The target is the chemotaxis protein CheY from Pseudomonadota.

Target sequence: MSAGPHCSMLLVEDDPVDLDLILRALAPHIESDGIGIARDGEQVLAWVEHWEHGTHPPPQLILLDLKLPGIGGLEVLRRLRGSEPGRLIPVVVLTSSDEPRDIQAAYDLGANSYIVKPINYERFLEGLHQINRYWCRTNRPPS

Starting nanobody (VHH), numbered sequentially along the chain: QVQLQESGGGLVQPGGSLRLSCAASGTLSSLLLLGWYRQAPGKERELVASITSSGSALYAESVEGRFTISRDNVKNTLYLQMNSLKPEDTAMYYCRDIETGSWGQGTQVTVSS

Predicted starting complex, target first:
């Protein structure tokens, strides 16, 4: 066990290509049971319920794509911040949208960071490694 | 307001199986997210399994591989198939419409020889 907190995260992503890339980049740095996956907004709500009333501990970080089927990512963020377990968990938006209204809405709803997915594959992987280093190794989560 | 009614509980030997049902009626919402919860004596109510409107299921680790949640969106009925039952599974089981917070009245499951 490392000296810091065990890093865990919820990946919210419906695109199987992007999800595979994120998992390959992050899984070597996170224990196999430390990564939850949600492919739509309903699955995020299910995870929140399991954190609140089940045996799953909340993650230390949520990576959120705004482009989700069903309940969109901004509504997911609003509901996360309205829930007790999701109130303080860092949410990093990682999405293809660079629309100023999406960026503003995400911050208004309590996102901690907004990252537009790079088109370049190497830049995308570099961004994922930066997210892991900061949020899993540098950031001090609330106790 | 949605109304939920559980059924299918009973007494079963360890290793046995039961299938719980939960019928939803009344003023139906989207039934976006449904769940089975359980409460053992002296313990807090815990979420055992959840299922989205599209059929995606999530389980507590203690029951994964043994329990299966499913739903019939035409009948508005939620199911929990419980296999390989253990004495630790003894509890009152409740269904819930998680979006509205509505609870059923519960059905008792007792696993004892």

Every structure and binding outcome here is a computed prediction, with no laboratory measurement behind it.

In trial 1, what does S53A do to the starting design? The binder's S53, in CDR2, hydrogen bonds to the target's E42 through both its side chain and its backbone.

Result: Predicted binding is greatly reduced, and no reliable binding mode emerges. Alanine lacks the hydroxyl, so losing a polar group beside the glutamate may be the cost.

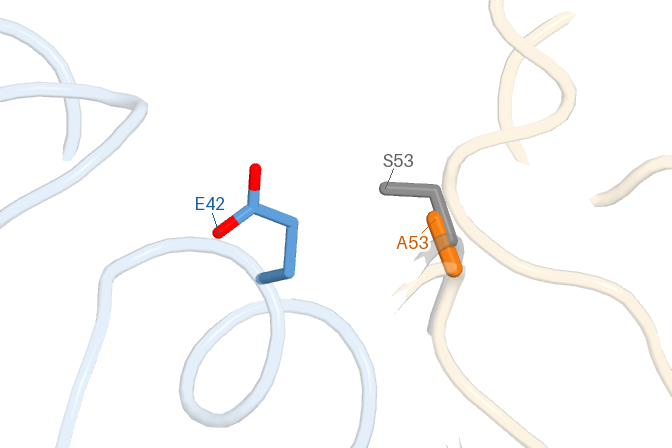
S53A beside the target's E42, with the old side chain gray, the new one orange and target residues blue. Only one of the repeated predictions is pictured each time, with dashes for its possible hydrogen bonds; the description keeps to bonds found in a majority of the models.

Trial 2 asks about the same serine: what if S53K puts a positive charge near the target's E42?

Result: Predicted binding is essentially unchanged, and serine stays. The lysine finds no stable partner, and the binder's Y37 and L58 lose their packing against the target's E49 and A46, respectively. The serine's hydrogen bonds are therefore dispensable in this variant. General attraction to the acidic surface might compensate in a way alanine cannot, but the contacts do not settle it.

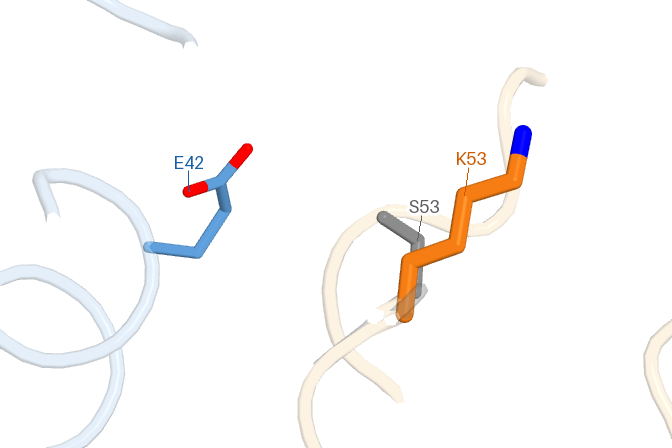
S53K with the target's E42.

The binder's L33, in CDR1, rests against L45 and A46 on a target helix. How does L33R fare in trial 3?

Result: The substitution is predicted to weaken binding severely. The complex cannot be modelled with confidence, plausibly because a long, charged side chain suits this nonpolar patch poorly.

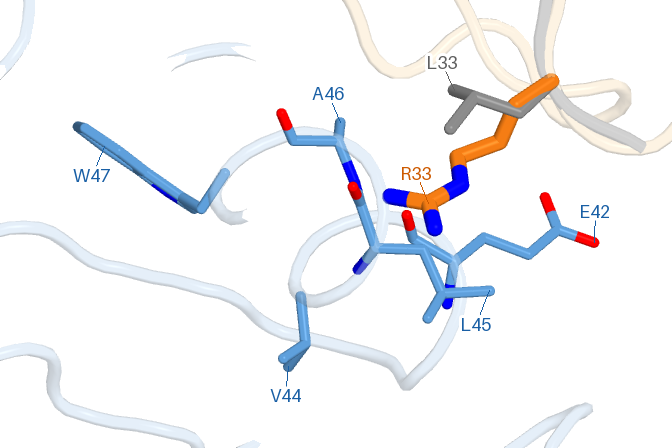
L33R laid onto the earlier pose, with the target's E42, V44, L45, A46 and W47.

What about I98F, in trial 4? The binder's I98, in CDR3, lies against the target's E49.

Result: Predicted affinity decreases sharply, with no dependable placement of the binder. Both residues are hydrophobic, so shape is the likely issue: a rigid ring may not fit where the branched isoleucine does.

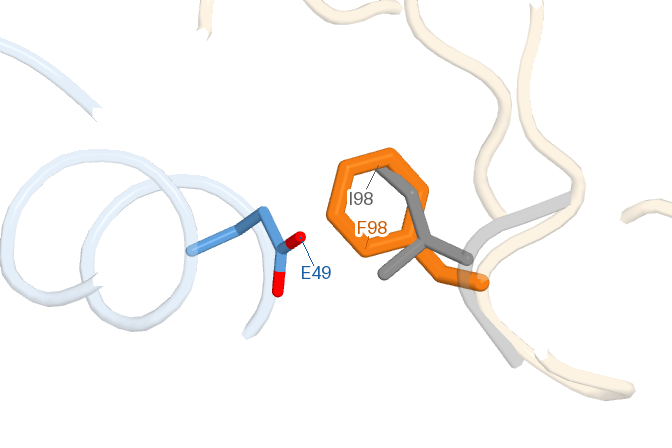
I98F laid onto the earlier pose, with the target's E49.

Also in CDR3, the binder's R96 forms a salt bridge with the target's E49. What follows from R96T in trial 5?

Result: This is expected to hurt binding badly, and the binder's position becomes uncertain. Threonine is short and neutral, so it presumably cannot replace arginine's reach or its pairing with the carboxylate.

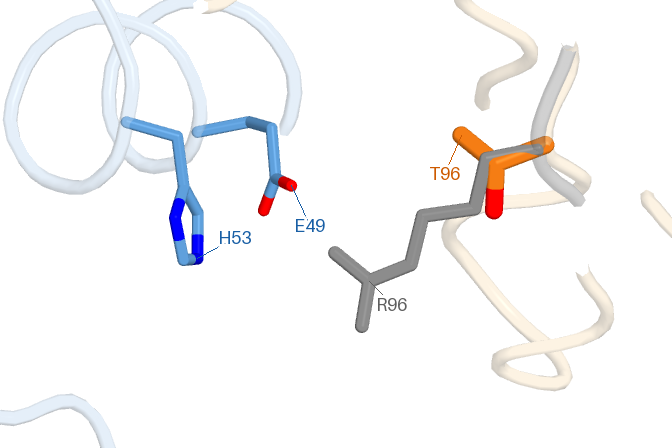
R96T laid onto the earlier pose, with the target's E49 and H53.

Trial 6 tests S56T in CDR2, where the binder's serine touches and hydrogen bonds to the target's Q43. What does an extra methyl group do?

Result: It is predicted to improve binding, and the S56T variant becomes the working design. Threonine makes the same kinds of contact with Q43, so those alone do not explain the gain. Its branched side chain may hold the hydroxyl more steadily or fit a little more snugly.

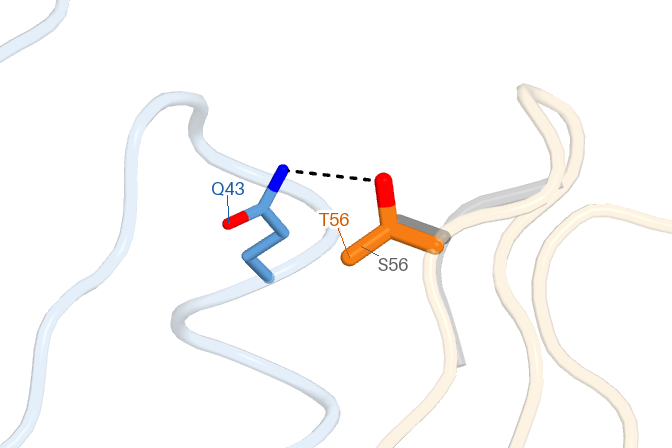
S56T with the target's Q43.

The binder's E99, in CDR3, makes a salt bridge to R79 on a target helix. How does the working design respond to E99K in trial 7?

Result: Predicted binding is strongly reduced, and no trustworthy complex is found. Reversing the charge probably turns attraction to R79 into repulsion.

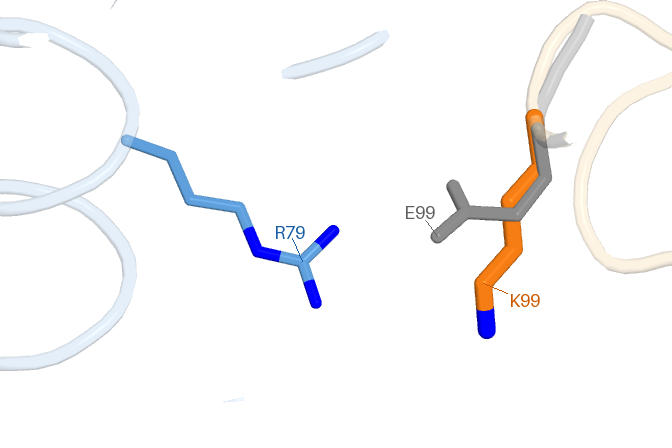
E99K laid onto the earlier pose, with the target's R79.

And what of E99R, in trial 8, which replaces that same partner of the target's R79 with arginine?

Result: Arginine, too, is predicted to impair binding heavily, leaving the arrangement of the two proteins unresolved. With both basic residues faring alike, positive charge facing R79 is the likely problem. The binder keeps E99.

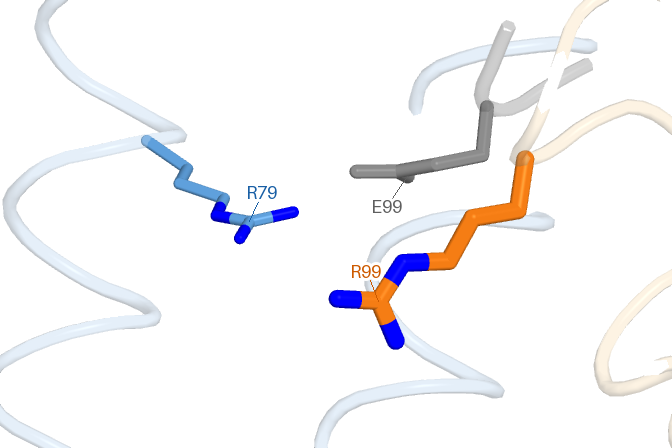
E99R with the target's R79.

The binder's S54, in CDR2, only grazes the target's D40 and E42. What does S54T bring in trial 9?

Result: Predicted affinity stays about level, so S54 remains. Threonine just brushes E42, which suggests that the added methyl has little to engage at this edge of the interface.

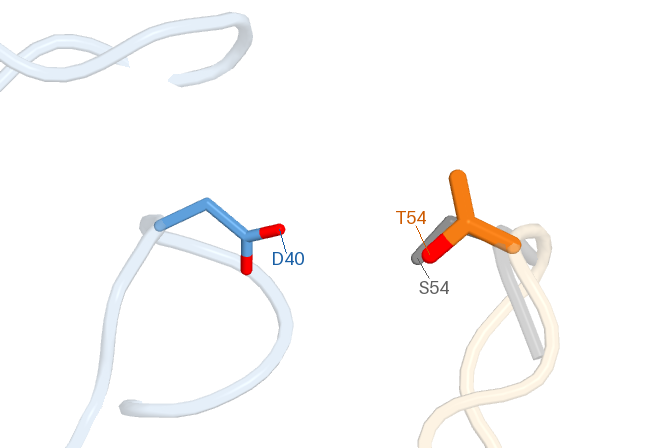
S54T with the target's D40.

Trial 10 makes the same exchange elsewhere in CDR2. What happens with S50T, where the binder's serine hydrogen bonds to the target's H50?

Result: Predicted affinity increases, and S50T joins S56T in the working design. Threonine keeps the hydrogen bond and also presses against the histidine, a plausible source of the gain.

Nearby contacts shift as well. The binder's L58 trades the target's A46 for H56, and the framework residue A60 meets the target's T55. Meanwhile, the binder's Y37 stops packing against E49, and its L47 loses a backbone hydrogen bond to the target's H53. The outcome may reflect this whole adjustment.

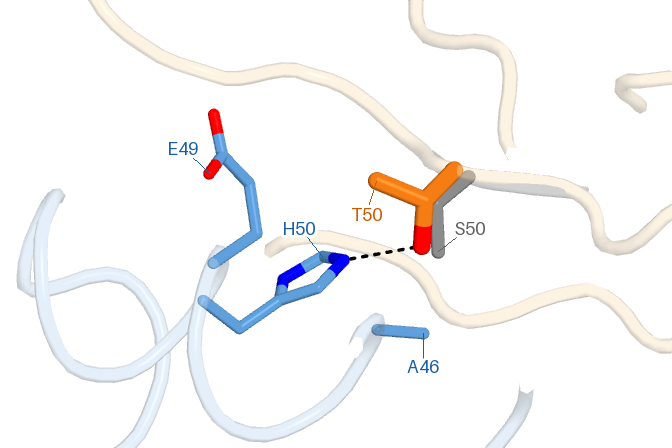
S50T with the target's A46, E49 and H50.

Trial 11 returns to the binder's S54 and its light touch on the target's D40 and E42. What is the effect of S54D?

Result: The change is predicted to weaken binding considerably. The new aspartate sits close to D40, and the two negative charges probably repel. A position that contributes little contact and accepts a neutral threonine can still be sensitive to charge.

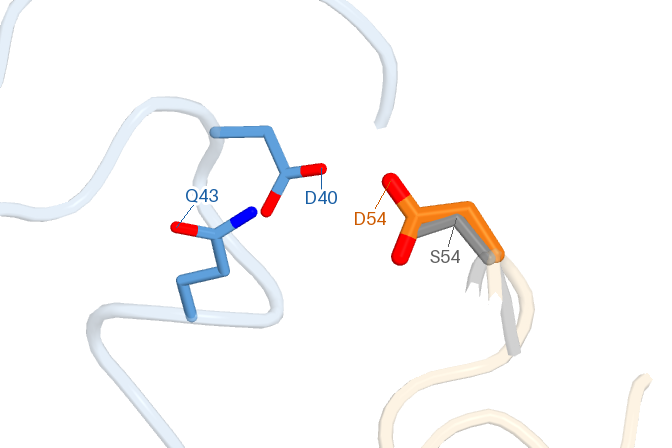
S54D with the target's D40 and Q43.

The binder's T50 now both hydrogen bonds to and leans on the target's H50. In trial 12, what does the larger, nonpolar side chain of T50L do?

Result: Predicted binding is much reduced. The binder adopts a different pose, with the leucine against the target's E42 instead. Leucine offers no hydroxyl and is probably too bulky for the original site.

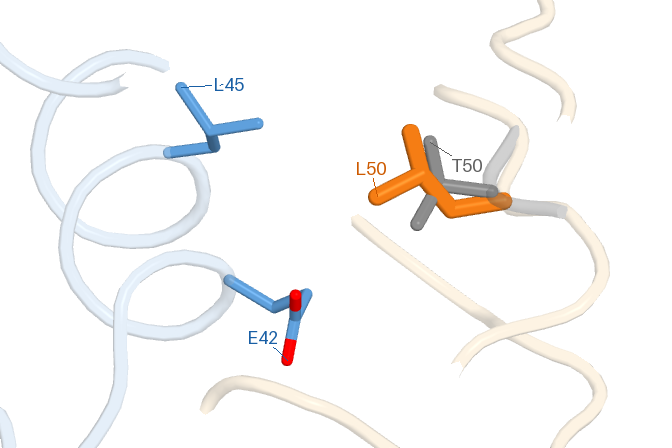
T50L with the target's E42 and L45, the old binder laid onto the new pose.

What if T50D, in trial 13, offers the target's H50 a carboxylate in place of that threonine?

Result: Aspartate is expected to hurt binding greatly, and the modelling yields no convincing complex. Although it can pair with histidine, here it would bring negative charge near the target's E49 and might be partly buried. Across the residues tried, this site appears to prefer a small, neutral side chain with a hydroxyl, and T50 stays.

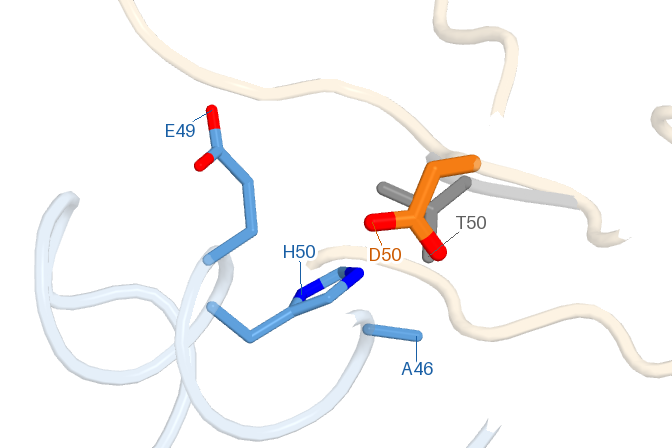
T50D laid onto the earlier pose, with the target's A46, E49 and H50.

In trial 14, how does L33F fare, setting an aromatic ring where the binder's leucine meets the target's L45 and A46?

Result: Predicted affinity falls steeply, with no well-defined binding mode. Being hydrophobic is apparently not enough, and the ring may be too large or too flat for this spot.

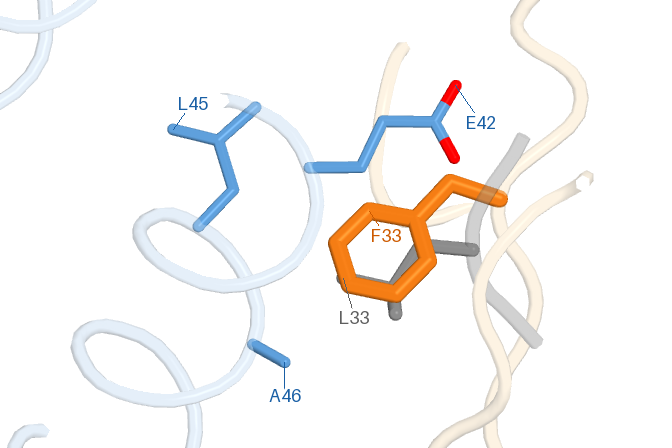
L33F with the target's E42, L45 and A46.

Trial 15 goes smaller at that position. What does L33S do to the contact with the target's L45 and A46?

Result: Serine is predicted to impair binding drastically, and again the binder cannot be placed reliably. It probably leaves the nonpolar patch uncovered. Together with arginine and phenylalanine, it suggests that both the size and the aliphatic character of leucine matter, and L33 is retained.

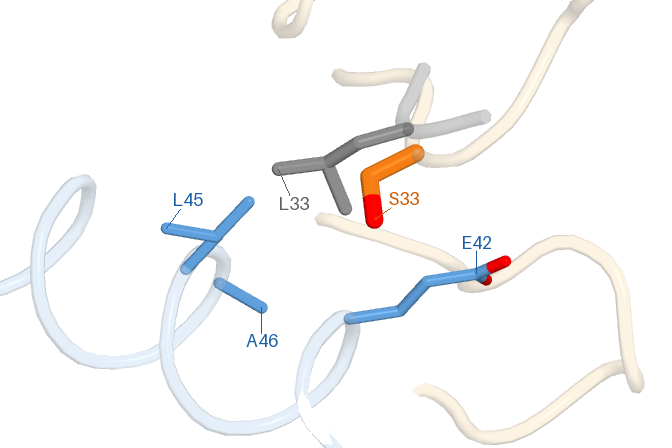
L33S with the target's E42, L45 and A46.

The binder's L58, in CDR2, nestles against the target's W47, H50 and H56, and its backbone hydrogen bonds to H50. What does the isomer swap L58I do in trial 16?

Result: Predicted binding is about the same, and the working design keeps L58. Isoleucine preserves the backbone bond and the contacts with W47 and H50, while exchanging H56 for A46. The two shapes seem to cover this surface comparably well.

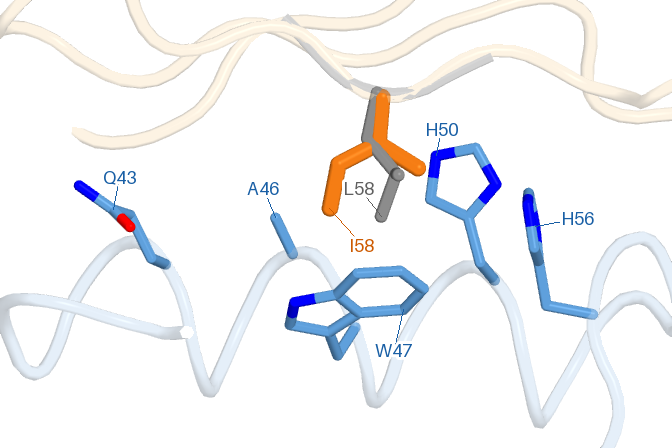
L58I with the target's Q43, A46, W47, H50 and H56.

The best design overall carries S50T and S56T. It has a confidently modelled interface and is predicted to bind far better than the starting nanobody.

Final sequence: QVQLQESGGGLVQPGGSLRLSCAASGTLSSLLLLGWYRQAPGKERELVATITSSGTALYAESVEGRFTISRDNVKNTLYLQMNSLKPEDTAMYYCRDIETGSWGQGTQVTVSS

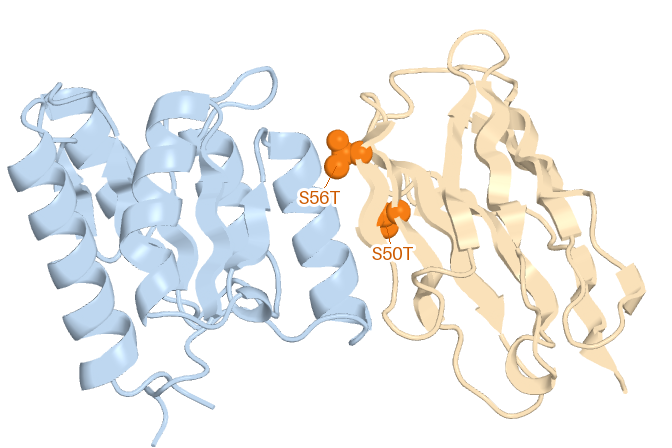
The whole final complex, with the target pale blue, the binder pale orange and the side chains that differ from the start as orange spheres.

What, then, does this target want? The predictions favor a binder that lies along CheY's helical face from E42 to H53 and matches its charges. That means arginine at binder position 96 for the target's E49, and glutamate at 99 for its R79. They favor threonine at binder positions 50 and 56, offering a hydroxyl and compact packing to the target's H50 and Q43, respectively.

The nonpolar contacts favor medium-sized aliphatic side chains: leucine at binder position 33 against the target's L45 and A46, isoleucine at 98 against E49, and either one at 58 against W47 and H50. Near the target's E42, position 53 accepts serine or lysine, and 54 accepts serine or threonine. The binder's L32, Y37, L47, T52, Y59 and A60 also make contact in the model, but their preferences are untested.

The predictions disfavor aromatic rings at binder positions 33 and 98, arginine or serine at 33, leucine or aspartate at 50, alanine at 53 and threonine at 96. They also argue against like charges facing each other, whether an acid at 54 beside the target's D40 or a base at 99 opposite its R79.